Antibody recognition of a PhnA domain-containing protein

The target was a PhnA domain-containing protein from Lactobacillales, possibly a single domain of the full protein.

Target sequence: MRCNDELKIYDCLGNRLYNGDDVLVTKGLKIKGTQKKLKKGEKLKNIKLNEGIFSIRCHIEGIGVIEMKAESLRKLR

Its site combined strands and loops, with hydrophobic side chains lying among lysines. The binder was an antibody Fv.

Starting sequences: VH: EVQLVESGGGLVQPGGSLRLSCAASGFTLREYLIHWVRQAPGKGLEWVAYINPSNGYTYYADSVKGRFTISADTSKNTAYLQMNSLRAEDTAVYYCARGPIVLYSDDNVIEYWGQGTLVTVSS VL: DIQMTQSPSSLSASVGDRVTITCRASQSISSALAWYQQKPGKAPKLLIYSASSLRSGVPSRFSGSRSGTDFTLTISSLQPEDFATYYCQQSYSDAYTFGQGTKVEIK

The two are predicted to dock like this:
């Protein structure tokens, strides 16, 4: 469950992120390889930390697995 | 270990057809964009096409649009490039490569590349 | 399509030299610019993404910068293993256009 607890990844406000966190998208963004967009304030659930170039992975219904930068996200309590 | 292995290259006459395969291992094809990038002998890199295997969305370079078709079979973890109406200028090493599906559409990369397969279009 | 004009097409430099390669986009691409290194007979290798971010494992002598539509790759002190051709590549549009390449040769 917390396999990536050693990764120190922070949201746009400096809150530490963990596997399983829920977050909000901080601005409307297009997704490459689809015609769909995520809008500001959209909730993403059950994120996973990633050691790659884009530090966050998330499965989004209807879109698939997407990678993103943690600076684009805000942690939910 | 992430690997991409191209196959199907060879000699073909102008106007002919050829299908390239890209066998992926160490990752699930439908979680990534799959690209084809070619390089003519002694020349620079030219991006050809990508596919999102999760939804079938494709995009092509103008130079190949209407002649090439990129596809994926997620059950075989393999992508393909069908090349029709081949021309001498299509002669190149063809690489398949992997990049992430990213939230920021204006900031992406091609991280992992295969070894390439040579296509020669000559009479 | 967005055109990426890379300069110079080739250069010769000595080990230890500072090397600068530029790439100009035909329109604004924000920071959606990557740099690749390619050695003969090998597939390209990603060095820099997002114009200035260094990929993990890439030596710190490599750096990237942006000024408007002009992008720069700098090698602060050229090493023997840096003999290669370098390409910029935009990902702003769906057509991932490469620059023409810059061949770096040792004197």
């Amino acid at each position: 469950m917390r396999c990536n607890d050693e990764l120190k990844i922070y949201d746009c406000l400096g809150n530490r992120l963990y596997n399983g966190d829920d977050v909000l998208v901080t601005k409307g963004l297009k997704i490459k390889g689809t015609q769909k967009k995520l809008k500001k304030g959209e909730k993403l659930k059950n994120i996973k930390l990633n050691e790659g170039i884009f530090s966050i992975r998330c499965h989004i219904e209807g879109i698939g697995v997407i990678e993103m930068k943690a600076e684009s996200l805000r942690k939910l309590r | 270990e992430v690997q991409l292995v191209e196959s199907g290259g060879g000699l073909v006459q102008p106007g002919g057809s050829l299908r390239l395969s890209c066998a992926a291992s160490g990752f699930t094809l439908r979680e990534y964009l799959i690209h084809w990038v070619r390089q003519a002998p002694g020349k620079g890199l030219e991006w050809v096409a990508y596919i999102n295997p999760s939804n079938g969305y494709t995009y092509y370079a103008d130079s190949v649009k209407g002649r090439f078709t990129i596809s994926a079979d997620t059950s075989k973890n393999t992508a393909y490039l069908q090349m029709n109406s081949l021309r001498a200028e299509d002669t190149a090493v063809y690489y398949c490569a992997r990049g992430p599906i990213v939230l920021y559409s204006d900031d992406n990369v091609i991280e992992y590349w295969g070894q390439g397969t040579l296509v020669t279009v000559s009479s | 399509d967005i055109q990426m004009t890379q300069s110079p097409s080739s250069l010769s430099a000595s080990v230890g030299d500072r090397v600068t390669i530029t790439c100009r986009a035909s329109q604004s691409i924000s920071s959606a610019l990557a740099w690749y290194q390619q050695k003969p007979g090998k597939a390209p290798k990603l060095l820099i993404y997002s114009a200035s971010s260094l990929r993990s494992g890439v030596p710190s002598r490599f750096s990237g910068s942006r000024s408007g539509t002009d992008f720069t790759l700098t090698i602060s002190s050229l090493q023997p293993e840096d003999f290669a051709t370098y390409y910029c590549q935009q990902s702003y549009s769906d057509a991932y256009t490469f620059g023409q390449g810059t061949k770096v040769e040792i004197k």

Numbering is sequential along each chain. Binder residues are marked VH or VL, and unmarked residues are the target's. All structures and binding outcomes here were predicted by computation, and none was measured.

At the start, CDR-H3 lay against the strand bearing I66, E67 and M68 and reached the loop from L29 to T34, where CDR-H2 met G33 and CDR-L3 met K32. Each round introduced substitutions into the best design so far, called the reference.

Round 1. VH V102→T/VH L103→M/VL S93→G altered a valine against F54, a leucine among L29, I31, L38, I66 and M68, and a serine whose backbone bonded to K32. Predicted binding was far stronger, and this design became the reference. The threonine kept F54 and added hydrogen bonds to the K32 and E67 backbones, the methionine contacted L29 and M68, and the glycine retained the K32 bond. The threonine's bonds may have helped, but this round did not separate the substitutions.

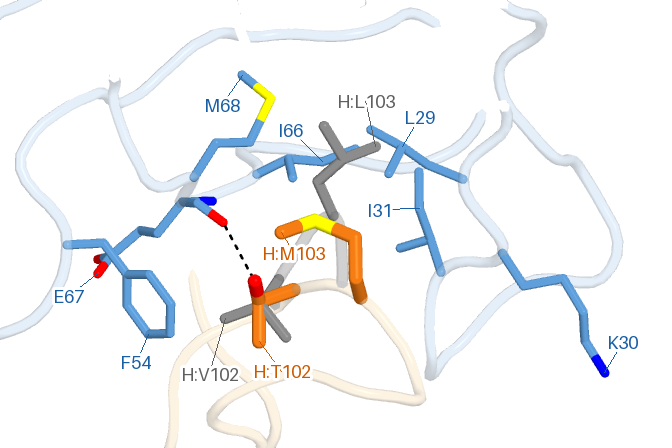
VH L103→M/VH V102→T near L29, F54, E67 and M68, with old side chains gray, new ones orange and target residues blue. Throughout, dashed lines are the polar contacts of just the one model drawn; only those that persist from model to model count as bonds in the text.

Round 2. In VH Y50→G/VH D106→R/VL D94→E, the tyrosine had covered K32 and G33 and bonded to the G33 backbone, the VH aspartate had touched K69, and the VL aspartate had grazed K32. The variant was predicted to bind far worse and was dropped. Neither new VH residue held a steady contact, although the glutamate's backbone bonded to K32. Removing the ring and placing a positive charge near K69 were both plausible costs.

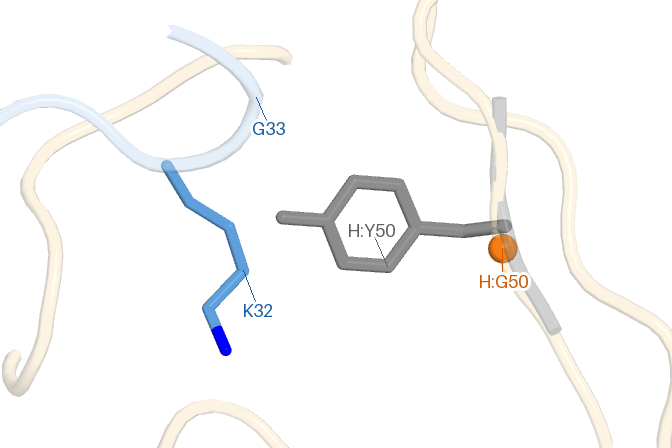
VH Y50→G beside K32 and G33.

Round 3. VH S105→E/VH V109→P/VL R55→Y replaced a valine that brushed I53, and a serine and an arginine without lasting target contacts. Predicted affinity was higher, and all three were carried forward. The tyrosine now rested against I53, the proline brushed it, and the glutamate found no steady partner. An aromatic ring probably suited isoleucine better than arginine had, though proline might also have stiffened CDR-H3.

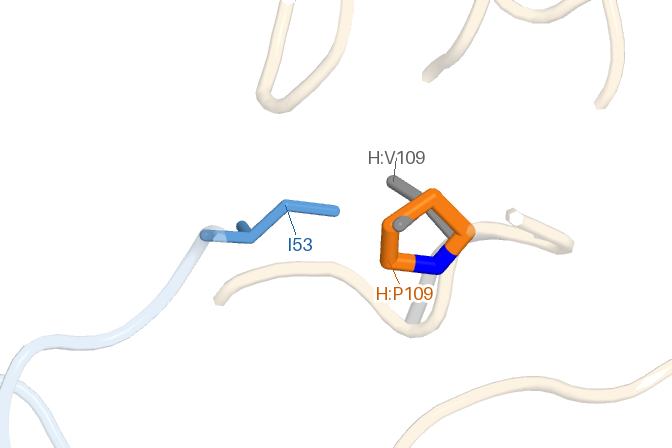
VH V109→P beside I53.

Round 4. VH N55→L/VH P100→K/VH I101→N changed an asparagine bonded to the G33 and G62 backbones, a proline against F54 and E67, and an isoleucine against I66. Predicted binding was much weaker, so the reference stood. The leucine touched T34, the lysine formed a salt bridge with E67, and the new asparagine kept the I66 contact and a backbone bond to E67. The salt bridge apparently could not offset lost CDR-H2 hydrogen bonds and a polar group beside hydrophobic I66.

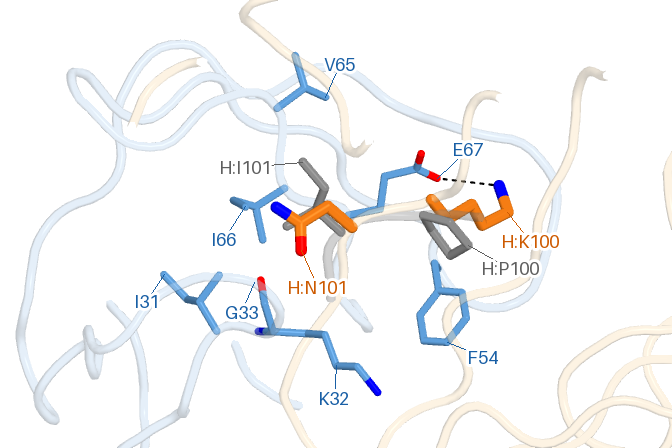
VH I101→N/VH P100→K near F54, V65, I66 and E67.

Round 5. VH P109→G/VL Y55→N/VL Y92→F replaced the proline and tyrosine beside I53 and a tyrosine grazing K32. Predicted affinity was about the same, and the reference was retained. The glycine and asparagine lost touch with I53, while the phenylalanine still grazed K32. New contacts from VH I101 to I63 and G64 may have compensated, or those at I53 may have mattered little.

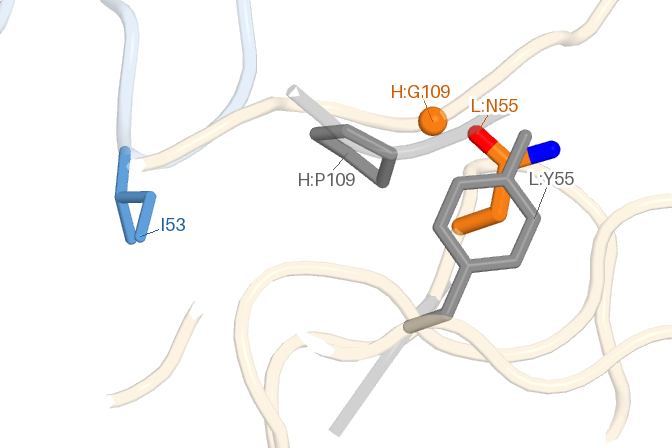
VH P109→G/VL Y55→N beside I53.

Round 6. VL G93→S restored the starting residue where the glycine backbone bonded to K32. This left predicted binding essentially unchanged, and glycine stayed. Serine made the same bond, suggesting that either small residue could serve and that the gain in round 1 had come mainly from the VH pair.

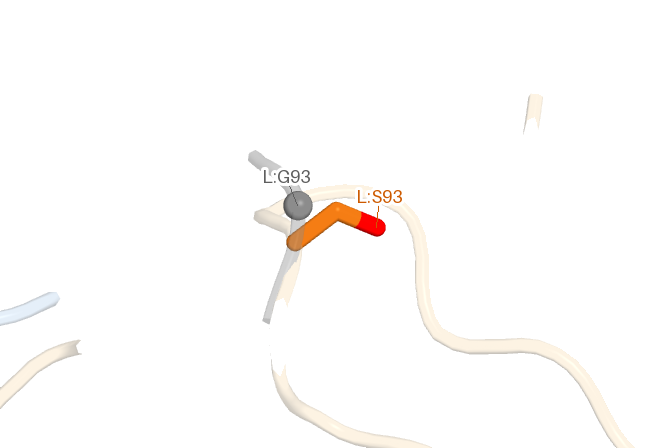
VL G93→S, with no target residue near enough to be drawn.

Round 7. Before VH Y57→W/VH D106→Q/VL S91→F, the tyrosine lay over G33 and T34, the aspartate touched F54 and formed a salt bridge with K69, and the serine backbone bonded to K32. The design was predicted to bind worse and was set aside. Tryptophan extended to Q35, phenylalanine kept the K32 bond, and glutamine traded the salt bridge for a bond to the E67 backbone. The lost charge pair or crowding by the larger rings could have been responsible.

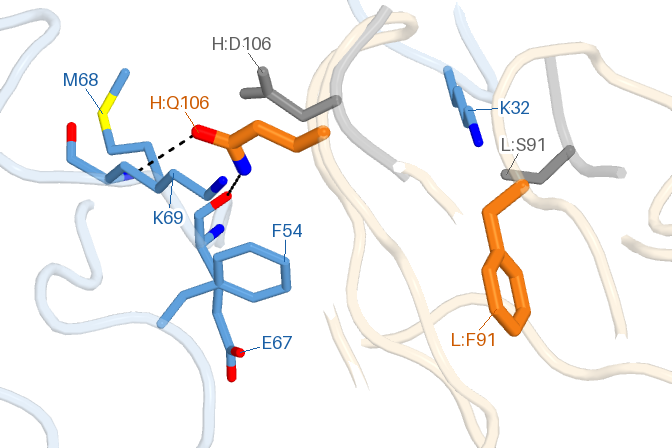
VH D106→Q/VL S91→F near K32, F54, E67 and K69.

Round 8. VL Y96→R replaced a ring that lay against K32. Predicted binding was stronger, and the arginine entered the reference. It only skimmed K32, while VH I101 gained contacts with I63, G64 and V65. Arginine beside lysine offers no obvious attraction, so the benefit was probably indirect, perhaps a closer seating of CDR-H3 on the strand.

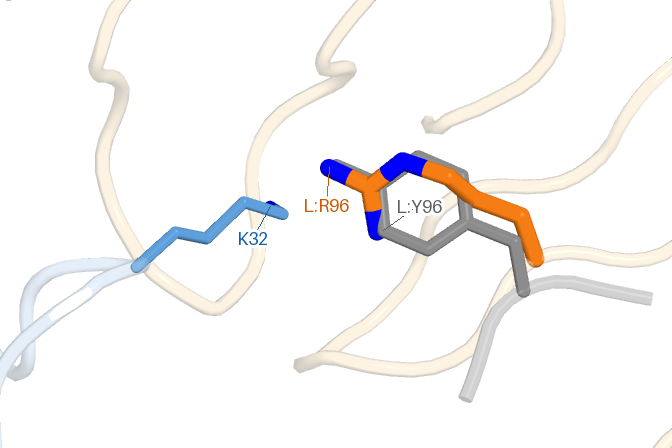
VL Y96→R beside K32.

Round 9. VH E31→I/VH Y50→N/VH D107→W altered a glutamate against V65, the tyrosine bonded to G33, and an aspartate at the edge of F54. Predicted affinity was far lower, and the substitutions were discarded. The antibody could not be placed reliably on the target, so no contacts explained the result. As in round 2, loss of VH Y50 was a suspect, but it was not isolated.

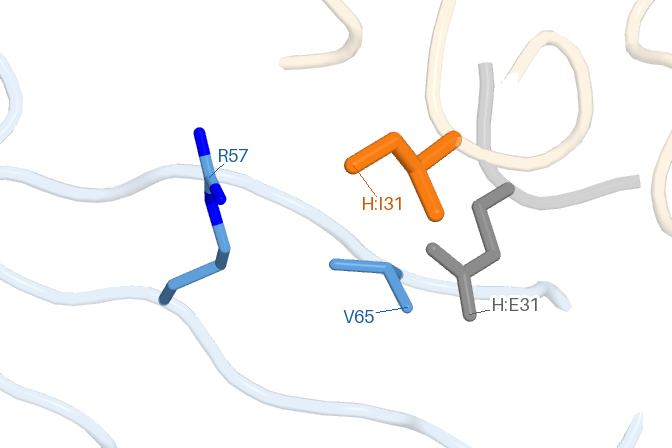
VH E31→I near R57 and V65.

Round 10. VH S54→L/VH I101→W/VH M103→H changed a serine grazing G62 to G64, the isoleucine lying along I63 to I66, and the methionine among L29, I31, I66 and M68. With predicted binding far weaker, the reference remained. No dependable arrangement of the complex emerged. A bulky indole and a polar imidazole may have fitted poorly where aliphatic side chains had lain.

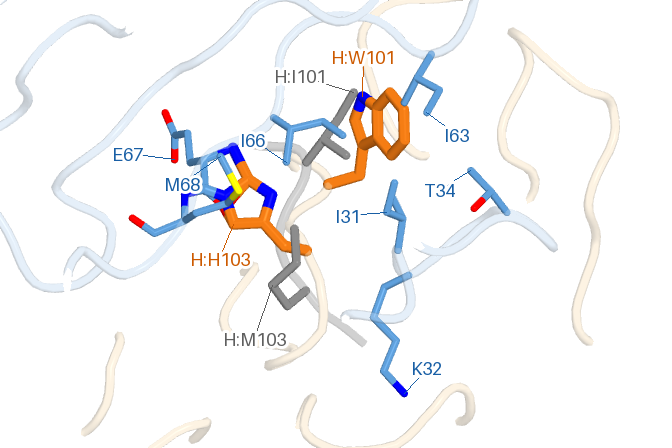
VH M103→H/VH I101→W near I31, I63, I66 and M68.

Round 11. VL G93→Y put a large ring where glycine had lightly touched K32. This variant was predicted to bind far worse and was not kept. The tyrosine found no steady partner, VH I101 lost I63 and G64, and VH M103 lost I66. Since serine had been tolerated, bulk was the likely problem, perhaps displacing the neighbouring CDR-H3.

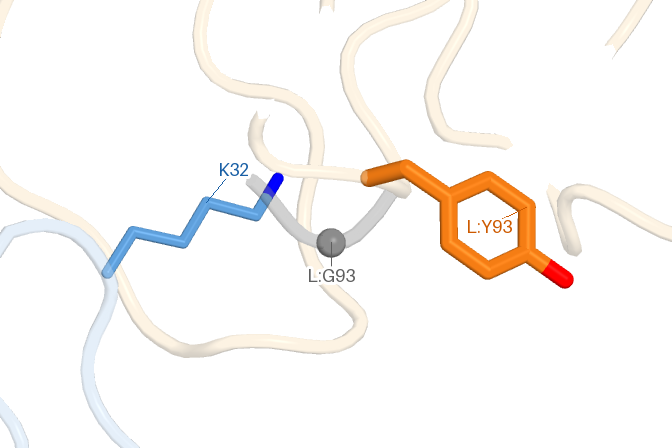
VL G93→Y beside K32.

Round 12. In VH Y57→E/VH P109→T/VL G93→T, the tyrosine had covered G33 to Q35, the proline had contacted I53, and the glycine had grazed K32. Predicted affinity was much lower, leaving the reference in place. Glutamate reached only T34, the VH threonine kept I53, and the VL threonine made no lasting contact. Reduced cover of the loop and a branched residue at VL 93 could each have contributed.

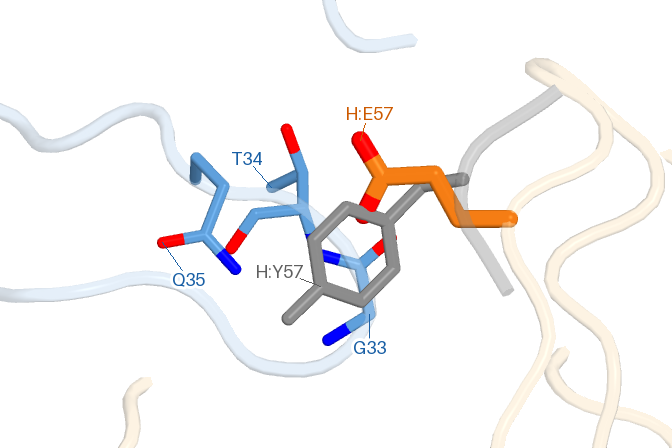
VH Y57→E near G33, T34 and Q35.

Round 13. VH R30→L/VH N52→S/VH S54→L replaced an arginine grazing G64, an asparagine bonded to the G33 and I63 backbones, and the serine near G62 to G64. Binding was predicted to be far weaker, and none was adopted. VH L30 had no steady contact, VH S52 only brushed G33 and I63, and VH L54 lay against G62 and I63. The added hydrophobic contact seemed a poor exchange for an amide bridging loop and strand.

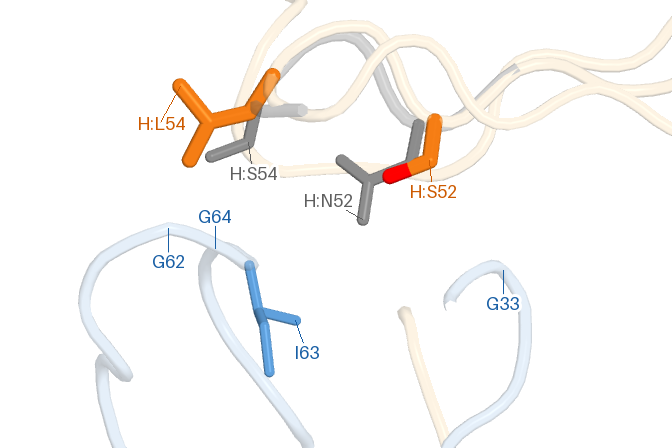
VH N52→S/VH S54→L near G33, G62, I63 and G64.

Round 14. VH Y104→V changed a residue that rested on K30 and bonded through its backbone to K30 and K32. The design was predicted to bind much worse, so tyrosine stayed. Valine preserved those contacts and added I31, so the local contacts did not explain the loss. However, VH I101 lost I63 and G64, and VH M103 its K32 bond, hinting that the ring supported the shape of CDR-H3.

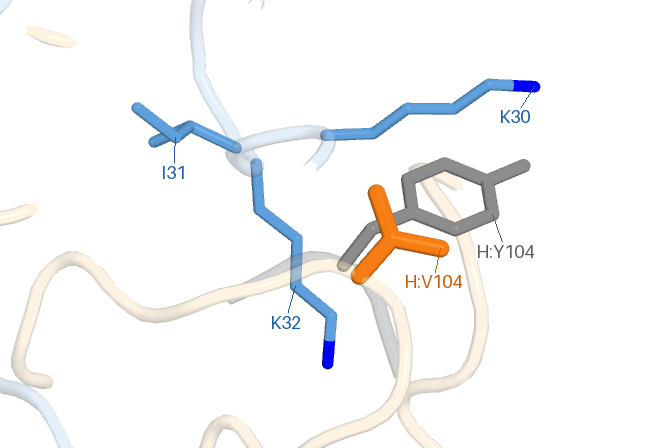
VH Y104→V near K30, I31 and K32.

Round 15. VH M103→L/VH Y104→D/VL G93→S altered the methionine among L29, I31, I66 and M68, the tyrosine on K30, and the glycine near K32. Predicted affinity was far lower, and the reference held. Leucine touched only L29 and M68, serine had no steady contact, and aspartate kept the tyrosine's contacts, while CDR-H2 lost bonds to G33. Round 14 made the missing ring the likeliest cause, even with an acid now beside the lysines.

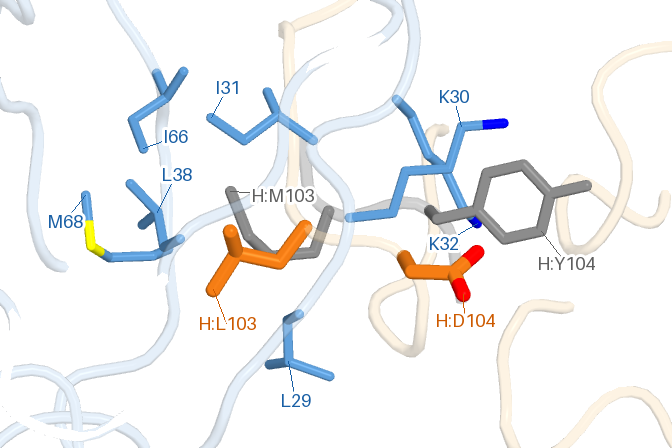
VH M103→L/VH Y104→D near L29, K30, K32 and M68.

Round 16. VH M103→L alone replaced the methionine in that same hydrophobic cluster. Predicted binding was comparable, and methionine was retained. Leucine kept L29, M68 and the backbone bond to K32, but not I31 or I66. Either aliphatic residue apparently sufficed, which further implicated VH Y104→D in round 15 and pointed to VH V102→T in round 1.

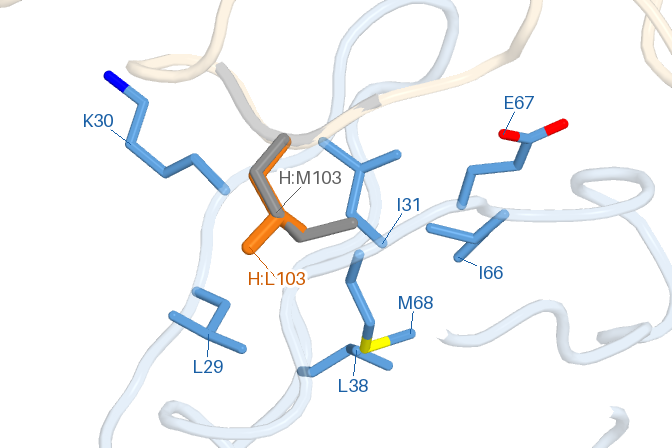
VH M103→L near L29, I31, I66 and M68.

Round 17. VH I101→L/VH D106→I/VL S50→E changed the isoleucine along I63 to I66, the aspartate paired with K69, and a serine grazing F54. The variant had lower predicted affinity and was dropped. Leucine kept the strand contacts and added I31, the new isoleucine retained F54, and glutamate took over the K69 salt bridge. The relocated bridge may have been an unequal substitute, or leucine may have crowded VH M103, which lost I31 and I66.

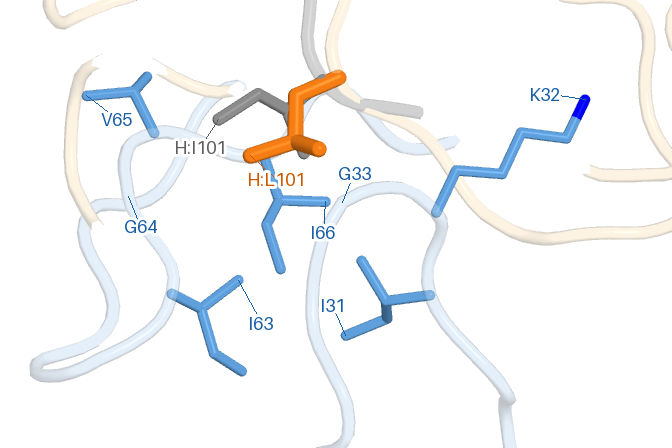
VH I101→L near I31, I63, G64, V65 and I66.

Round 18. VH S54→A/VH Y57→I/VH E105→L replaced the serine near G62 to G64, the tyrosine over G33 to Q35, and a glutamate skimming K32. Predicted binding was far weaker, and the reference was unchanged. Leucine gained contacts with K30 and K32, but alanine held none and isoleucine missed Q35. VH N52 and VH N55 also lost their bonds to I63 and G62, suggesting that CDR-H2 had loosened.

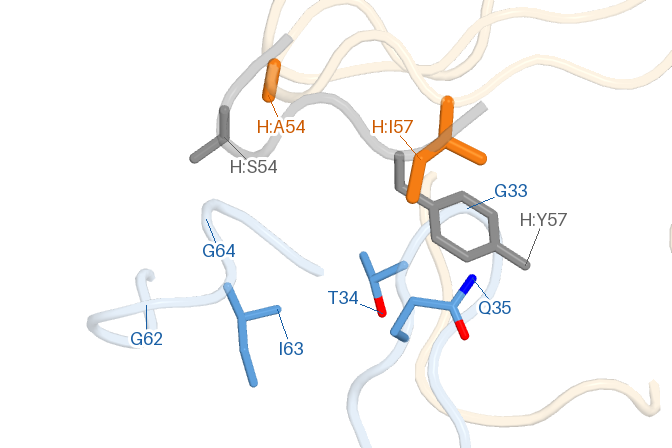
VH Y57→I/VH S54→A near G33 to Q35 and G62 to G64.

The best design was that of round 8, carrying VH V102→T/VH L103→M/VH S105→E/VH V109→P/VL R55→Y/VL S93→G/VL Y96→R. It was predicted to bind far better than the starting antibody, and its interface was modelled with confidence.

Final sequences: VH: EVQLVESGGGLVQPGGSLRLSCAASGFTLREYLIHWVRQAPGKGLEWVAYINPSNGYTYYADSVKGRFTISADTSKNTAYLQMNSLRAEDTAVYYCARGPITMYEDDNPIEYWGQGTLVTVSS VL: DIQMTQSPSSLSASVGDRVTITCRASQSISSALAWYQQKPGKAPKLLIYSASSLYSGVPSRFSGSRSGTDFTLTISSLQPEDFATYYCQQSYGDARTFGQGTKVEIK

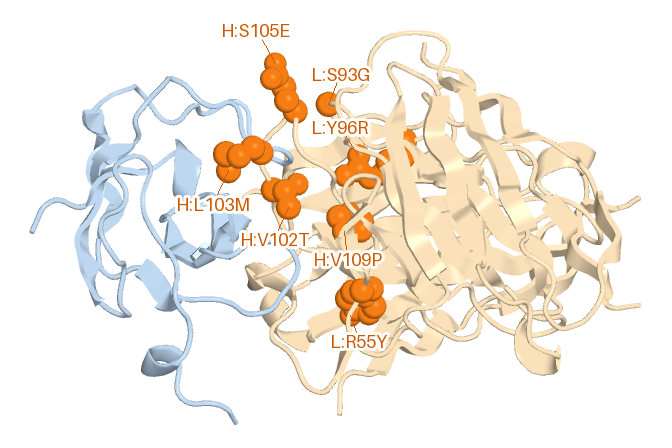
The final complex, with the target pale blue, the binder pale orange and side chains that differ from the start as orange spheres.

For this target, the predictions favored a CDR-H3 whose backbone bonded to E67 on the strand and to K30 and K32 on the loop. Its preferred side chains were isoleucine at VH 101 along I63 to I66, threonine at VH 102 beside F54, methionine or leucine at VH 103 against L29 and M68, and tyrosine at VH 104 on K30. In CDR-L3, they favored a small residue at VL 93 and arginine over tyrosine at VL 96, probably for indirect reasons.

On the less certain evidence of combined substitutions, they also favored tyrosines at VH 50 and VH 57 over the G33 loop, asparagines at VH 52 and VH 55 bonding to the target backbone, and aspartate at VH 106 facing K69. VH 109 and VL 55, beside I53, were more permissive. Predicted binding was weaker with bulk at VL 93, with loss of the VH 104 ring, and in designs that put polar or large aromatic residues at VH 101 and VH 103 or traded CDR-H2 hydrogen bonds for hydrophobic contact, making these the changes to avoid.